# Reading a nanobody interface on a Bradyrhizobium sigma factor

The surface covered by this binder is a helical face of a sigma-70 family RNA polymerase sigma factor from an unclassified Bradyrhizobium, where hydrophobic side chains lie among charged and polar ones. The sequence may represent just one domain of the protein.

Target: MSLNPNDDRKKFATVVAPYLADAHAFARWLTHNRADAEDVVQEACIRAFRALPRFSGPNARAWLLTIVRNTAFTLLRKKRPRLWSALTN

Starting nanobody (VHH): QVQLQESGGGLVQAGGSLRLSCAKSGRDSIIFAMGWFRQAPGKEREFVAAIYVDDGGTNYADSVKGRFTILRDKGMNTAYLQMNSLEPEDTAVYYCAASFVRSPEESLYVFWGQGTQVTVSS

Structure prediction before any mutation:
């Protein structure tokens, strides 16, 4: 349970929101599909919000993009097996 | 950052109607949901309605279903809350909020307006 929801929102706005354009671009690059990329960013945002209390810095961009990558790989493994094979060799 | 500005609040008699507007401005950001929350005196803030960017889908609190309608413009730069058949229990400060995800859950709404007062007199 969050002790202060406004602090969680502030941290999200500071740590995550500035890099969401990068997150979308990276998801688009990974999935080659606009709808898949949107799904990836949706799930990555939820995962980022849940993981945010444990984030200690310093590189918020890299941290967020790692979550995006992992989320994209999960989606591609299940929905796009041919593309997943190409990305993993 | 995204900035949200509510308008359209005011005093209305029970049974009346009112339309709230929420204008989104500021840095271009990918918003996936716009919603309305309200807080009556002495009560916790509660979800009212949300509209989603991807399919235009909506979600409503049970207490407002059939009476309130959430709408958006084409670019999701403005969301509206049409409130019909207003009751004194609808008296509250109404807040516009935005999220990067599809959800009615308040904790996932990151950007908030300052609120607009709606007062329904009996």
């Amino acid at each position: 349970m969050s002790l202060n929801p406004n602090d969680d929102r502030k941290k999200f706005a500071t740590v995550v929101a500035p890099y969401l354009a990068d997150a979308h671009a990276f998801a688009r690059w990974l999935t080659h599909n606009r709808a898949d990329a949107e799904d990836v960013v949706q799930e990555a945002c939820i995962r980022a919000f849940r993981a945010l209390p444990r984030f200690s810095g310093p590189n918020a961009r890299a941290w967020l993009l790692t979550i995006v990558r992992n989320t994209a790989f999960t989606l591609l493994r299940k929905k796009r097996p041919r593309l997943w094979s190409a990305l993993t060799n | 950052q995204v900035q949200l500005q509510e308008s359209g609040g005011g005093l209305v008699q029970a049974g009346g109607s009112l339309r709230l507007s929420c204008a989104k401005s500021g840095r271009d950001s990918i918003i996936f949901a716009m919603g309305w929350f309200r807080q009556a005196p002495g009560k916790e803030r509660e979800f009212v309605a949300a509209i989603y960017v991807d399919d235009g889908g909506t979600n409503y609190a049970d207490s407002v279903k059939g009476r309130f309608t959430i709408l958006r413009d084409k670019g999701m730069n403005t969301a509206y809350l049409q409130m019909n058949s207003l009751e004194p229990e609808d008296t509250a400060v109404y807040y516009c909020a935005a999220s990067f995800v599809r959800s009615p859950e308040e904790s996932l709404y990151v950007f908030w307006g300052q609120g607009t007062q709606v007062t329904v007199s009996s």

Residues are numbered sequentially along each chain, with no antibody numbering scheme. Every structure and every effect on binding described here was computed, and none was measured. Each trial altered the best design so far and was compared with it.

## Trial 1: I30M and L108F

In the binder's CDR1, Ile30 rested against target His24, while Leu108 in CDR3 only grazed target Phe49. The bottom line on I30M with L108F was much better predicted binding, and both were carried forward.

Met30 reached target Leu20 as well as His24, and Phe108 packed against target Ile46 and Phe49, although binder Val110 lost touch with target Phe12. Both new side chains probably covered more hydrophobic surface, but their contributions could not be separated.

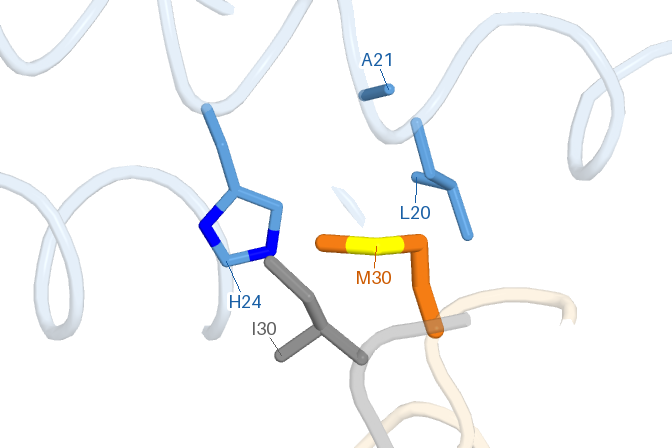
I30M beside target Leu20, Ala21 and His24, with the old side chain gray, the new one orange and target residues blue. Only one of the repeated predictions is pictured each time, with dashes for its possible hydrogen bonds; the discussion ignores those that don't recur across predictions.

## Trial 2: F100N

Binder Phe100, in CDR3, lay against target Phe12, Ala17 and Leu20, and its backbone hydrogen-bonded to target Gln42. The F100N change sharply decreased predicted affinity and was discarded.

The variant could not be placed reliably on the target. A small polar amide was probably a poor replacement for a ring on this hydrophobic patch.

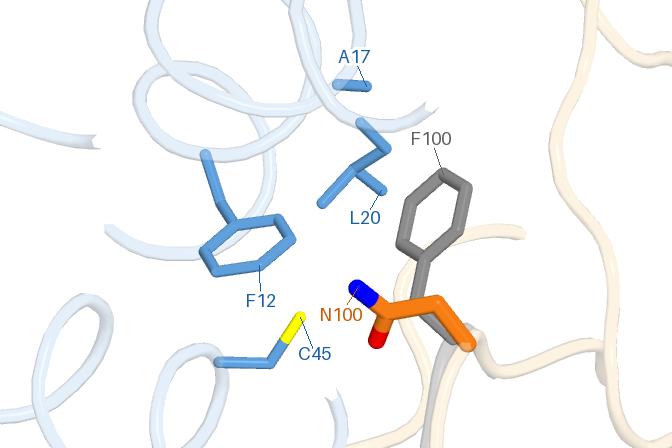
F100N overlaid on the earlier pose, near target Phe12, Ala17, Leu20 and Cys45.

## Trial 3: F100I

The same Phe100, on the target's Phe12, Ala17 and Leu20 patch, next became isoleucine. Following F100I, the modelled complex was far less stable, so phenylalanine stayed.

No dependable pose emerged. Since isoleucine is also nonpolar, the patch seemed to need the size or flat shape of the ring as well as its hydrophobicity.

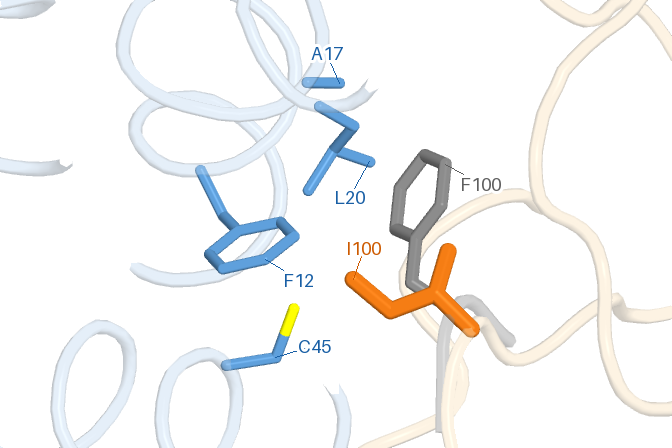
F100I near target Phe12, Ala17, Leu20 and Cys45.

## Trial 4: E106I and F108G

In CDR3, binder Glu106 brushed target Arg9, and Phe108 covered target Ile46 and Phe49. The net result of E106I with F108G was much poorer predicted binding, and neither was kept.

The binder's placement became uncertain. Glycine removed the packing side chain and isoleucine removed a negative charge near an arginine, so either or both could have been responsible.

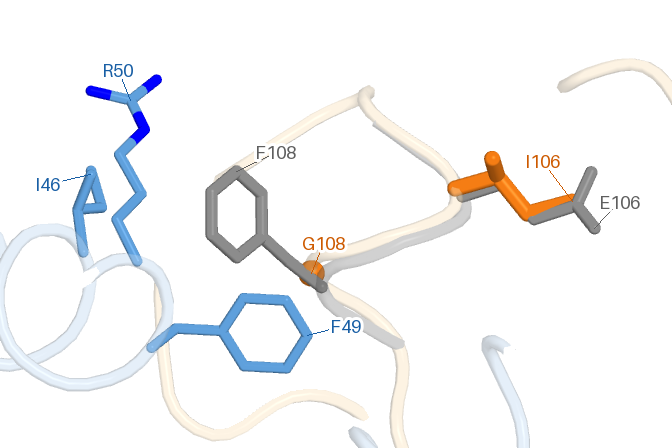
F108G and E106I overlaid on the earlier pose, with target Ile46, Phe49 and Arg50.

## Trial 5: Y109T

Binder Tyr109, also in CDR3, made only light contact with target Arg9. The Y109T substitution greatly lowered the expected affinity and was dropped.

There was no trustworthy pose to inspect, and so slight a contact did not explain the loss. The tyrosine may have helped to hold the loop in shape.

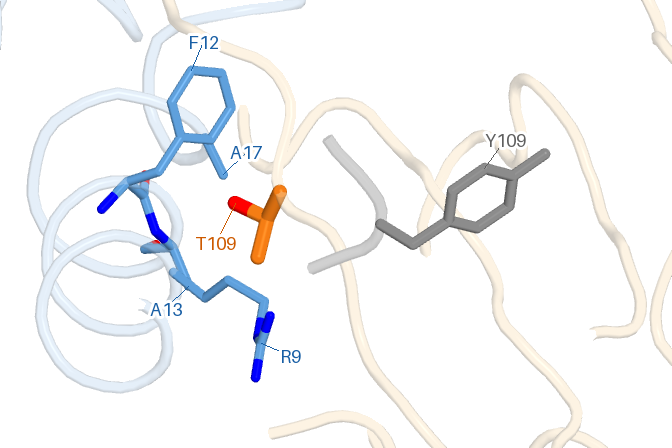
Y109T overlaid on the earlier pose, near target Arg9, Phe12, Ala13 and Ala17.

## Trial 6: S107L

Binder Ser107 in CDR3 skimmed target Arg9 and Phe49. Following S107L, the complex was predicted to be about equally stable, and serine was retained.

Leu107 packed against Phe49 and formed a backbone hydrogen bond to Arg9. The position evidently had room for a larger side chain, but added contacts did not guarantee a better design.

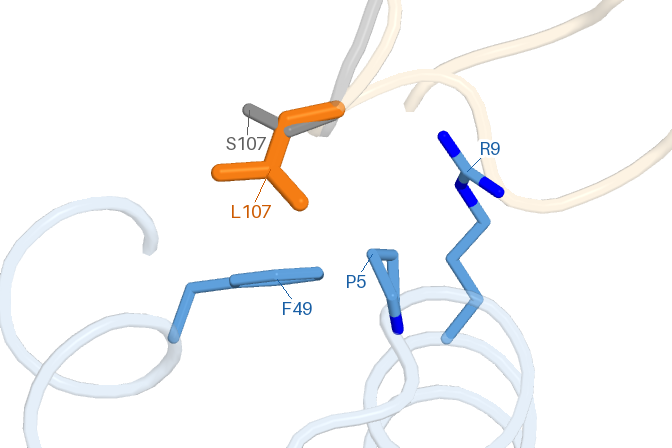
S107L near target Pro5, Arg9 and Phe49.

## Trial 7: F108Y

Binder Phe108 sat on target Ile46 and Phe49, and tyrosine added a hydroxyl to its ring. The bottom line on F108Y was far poorer predicted binding, so it was not adopted here.

This variant had no reliable pose. The earlier contacts offered no clear reason why so small a change mattered so much.

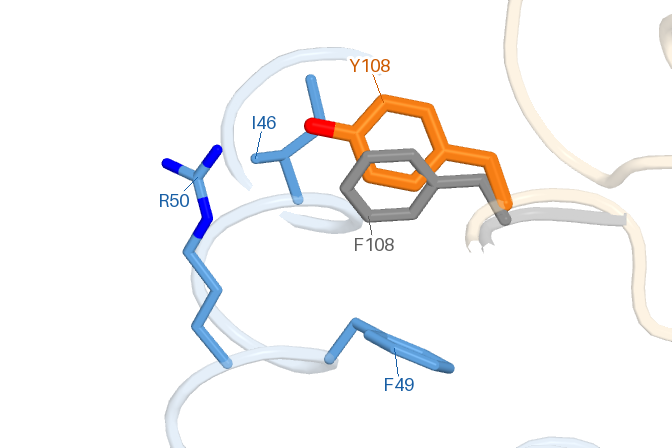
F108Y overlaid on the earlier pose, near target Ile46, Phe49 and Arg50.

## Trial 8: S107G and Y109H

Binder Ser107 lightly touched target Arg9 and Phe49, and Tyr109 grazed the same arginine. Together, S107G and Y109H strongly decreased the computed affinity, and both were discarded.

The binder's position was unresolved. Glycine may have loosened the loop, or histidine may have stood in poorly for tyrosine; the pair could not distinguish these possibilities.

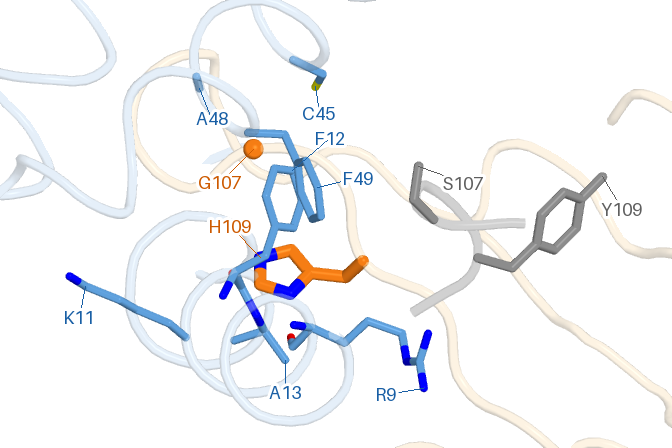
S107G and Y109H overlaid on the earlier pose, with target residues including Arg9, Phe12 and Phe49.

## Trial 9: F32R

In CDR1, binder Phe32 leaned on target Glu38 and Gln42. Following F32R, the modelled complex was more stable, and this became the best design so far.

Arg32 still packed against Glu38, but also formed a salt bridge with it and a hydrogen bond to target His24. Binder Arg102 gained salt bridges to target Glu38 and Asp39 and packed against Gln42, while binder Val101 lost its packing on target Gln42 and Cys45. A positive side chain probably suited this acidic region better than a nonpolar ring.

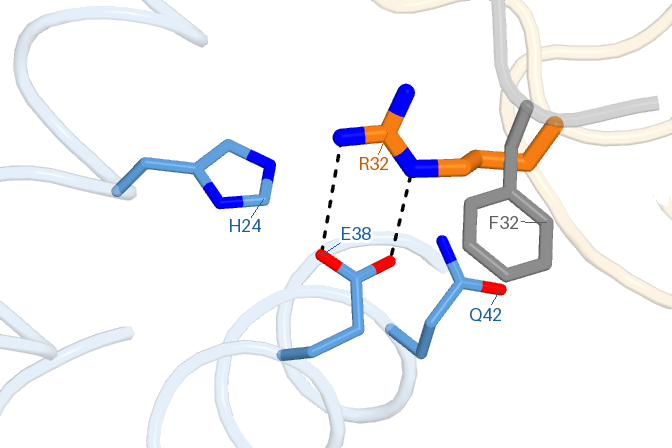
F32R near target His24, Glu38 and Gln42.

## Trial 10: S107P

Binder Ser107 still sat lightly against target Arg9 and Phe49. The upshot of S107P was poorer predicted binding, so serine remained.

Pro107 packed on Phe49 but no longer touched Arg9. Because leucine had been tolerated, proline's restriction of the backbone was a likelier cause than its bulk.

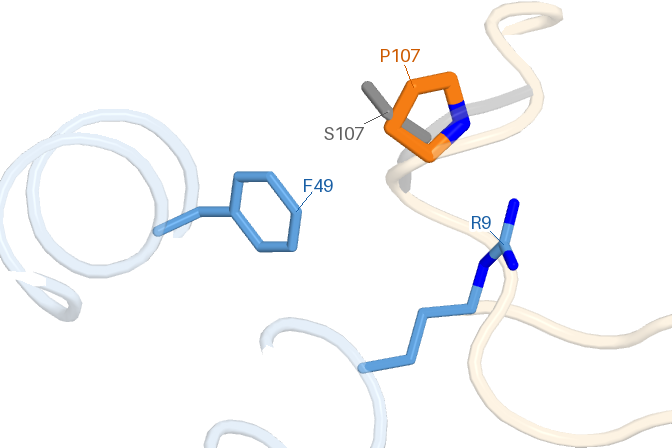
S107P near target Arg9 and Phe49.

## Trial 11: F108Y

Binder Phe108, against target Ile46 and Phe49, again became tyrosine, now in a design carrying Arg32. Within this binder, F108Y increased the predicted affinity and was carried forward.

Tyr108 kept both contacts. Binder Val101 regained target Cys45 but left Ile46, Arg32 lost its packing on target Glu38 while keeping the salt bridge, and Phe100 lost its backbone hydrogen bond to target Gln42. These shifts did not readily explain the gain. Only F32R separated this variant from that of trial 7, so Arg32 may have secured the pose enough to accommodate tyrosine.

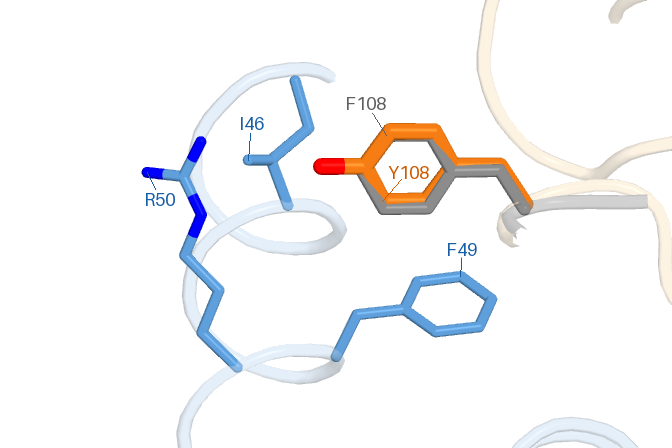
F108Y near target Ile46, Phe49 and Arg50.

## Trial 12: Y108V

Binder Tyr108 spanned target Ile46 and Phe49. Following Y108V, the computed complex was much less stable, and tyrosine was kept.

Val108 reached only Phe49. Binder Val101 returned to Ile46 and Phe100 recovered its backbone bond to target Gln42, without making up the difference. Valine was probably too short to cover both hydrophobic residues.

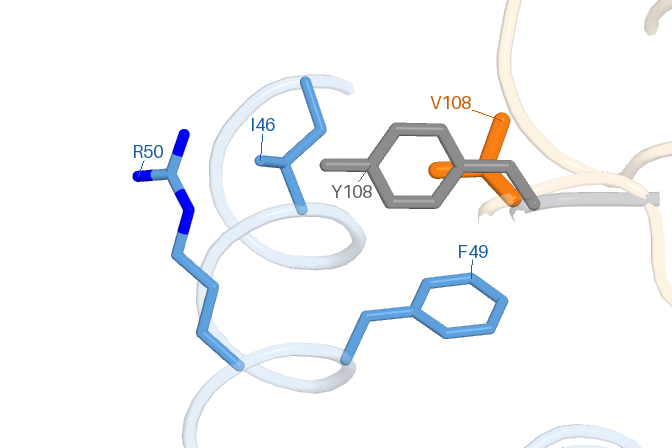
Y108V near target Ile46, Phe49 and Arg50.

## Trial 13: Y109V

By now, binder Tyr109 formed a backbone hydrogen bond to target Arg9. The bottom line on Y109V was much weaker predicted binding, and it was set aside.

No reliable pose was found. Valine has the same backbone groups, so that bond alone did not explain the result; as with threonine, the missing ring may have altered the loop.

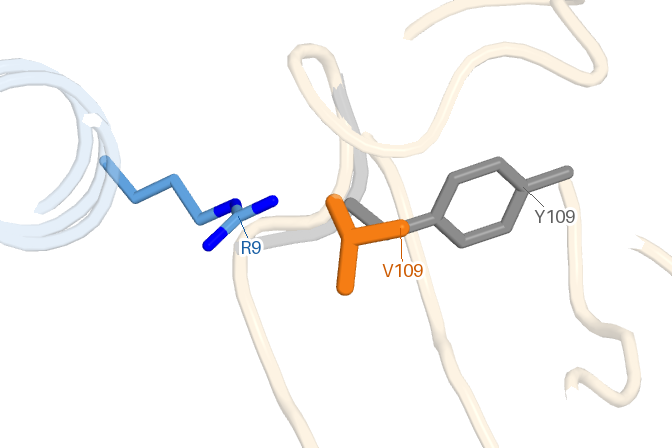
Y109V overlaid on the earlier pose, near target Arg9.

## Trial 14: R32Q

Binder Arg32 hydrogen-bonded to target His24 and formed a salt bridge with target Glu38. The R32Q change steeply reduced the expected affinity, so arginine stayed.

The variant's placement was uncertain. Glutamine can form hydrogen bonds but is shorter and neutral, which suggested that arginine's charge or reach mattered.

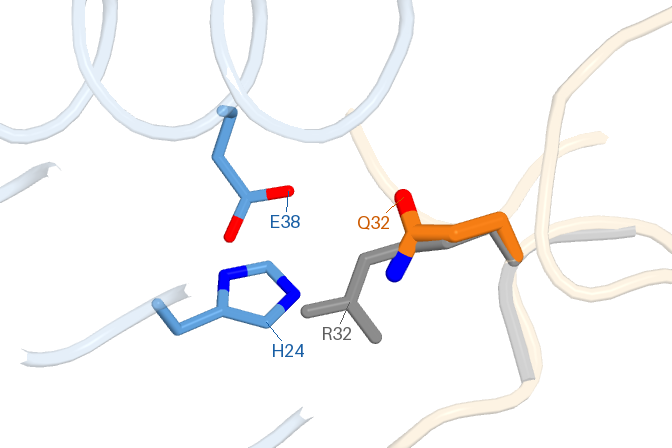
R32Q overlaid on the earlier pose, near target His24 and Glu38.

## Trial 15: R32Y and Y108D

Binder Arg32 engaged target His24 and Glu38, while Tyr108 covered target Ile46 and Phe49. Following R32Y with Y108D, the predicted complex was far less stable, and neither was retained.

No convincing pose remained. One substitution removed a salt-bridge partner and the other put a charge where hydrophobic packing had been; both were plausible causes.

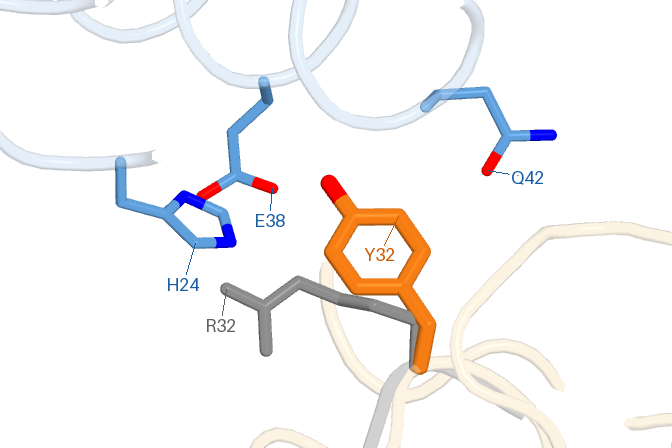
R32Y overlaid on the earlier pose, near target His24, Glu38 and Gln42.

## Trial 16: Y109L

Binder Tyr109 still held target Arg9 through its backbone. The net effect of Y109L was far poorer predicted binding, and it was rejected.

The binder adopted a different pose, with Leu109 just brushing target Ala86. A sizeable hydrophobic side chain was apparently not enough to preserve the original arrangement.

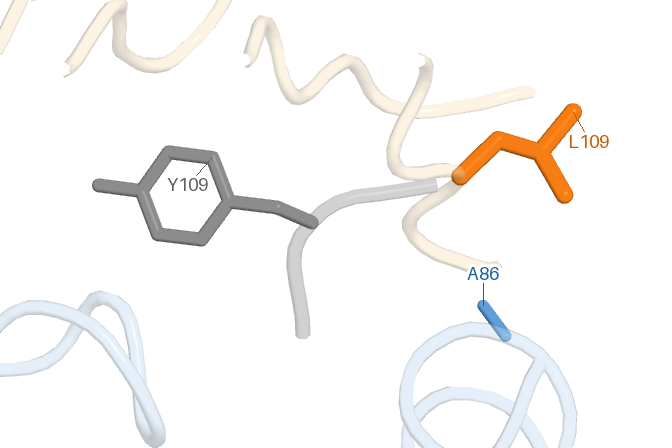
Y109L near target Ala86, with the old binder overlaid on the new pose.

## The resulting design

The best design overall came from trial 11 and differed from the start by I30M, F32R and L108Y. It was predicted to bind far better than the starting nanobody, with a confidently modelled interface.

Final sequence: QVQLQESGGGLVQAGGSLRLSCAKSGRDSMIRAMGWFRQAPGKEREFVAAIYVDDGGTNYADSVKGRFTILRDKGMNTAYLQMNSLEPEDTAVYYCAASFVRSPEESYYVFWGQGTQVTVSS

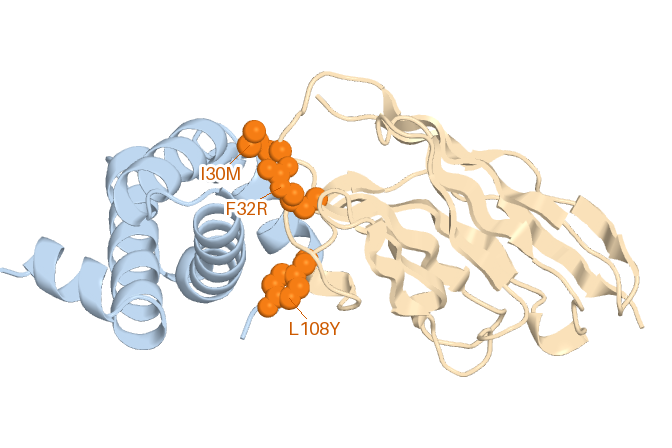
The whole final complex, with the target pale blue, the binder pale orange and the side chains that differ from the start as orange spheres.

## What this target wants from a binder

The predictions favored aromatic rings on two hydrophobic patches: binder Phe100 on target Phe12, Ala17 and Leu20, and binder position 108 on target Ile46 and Phe49. Tyrosine beat phenylalanine at 108 only with Arg32 present. Binder Met30 covered target Leu20, Ala21 and His24, although its benefit was never isolated.

They also favored complementary charges, above all binder Arg32 facing target Glu38. In the final model, binder Arg102 paired with target Asp39, and binder Glu106 with target Arg9. Like charges remained close in two untested places, binder Arg45 near target Arg9 and binder Asp54 near target Glu38.

The predictions argued against smaller side chains at binder positions 100 and 108, giving up Arg32, and proline at 107, where serine and leucine did about equally well. They also favored keeping Tyr109: every variant that replaced it fared far worse, despite its modest contact with the target.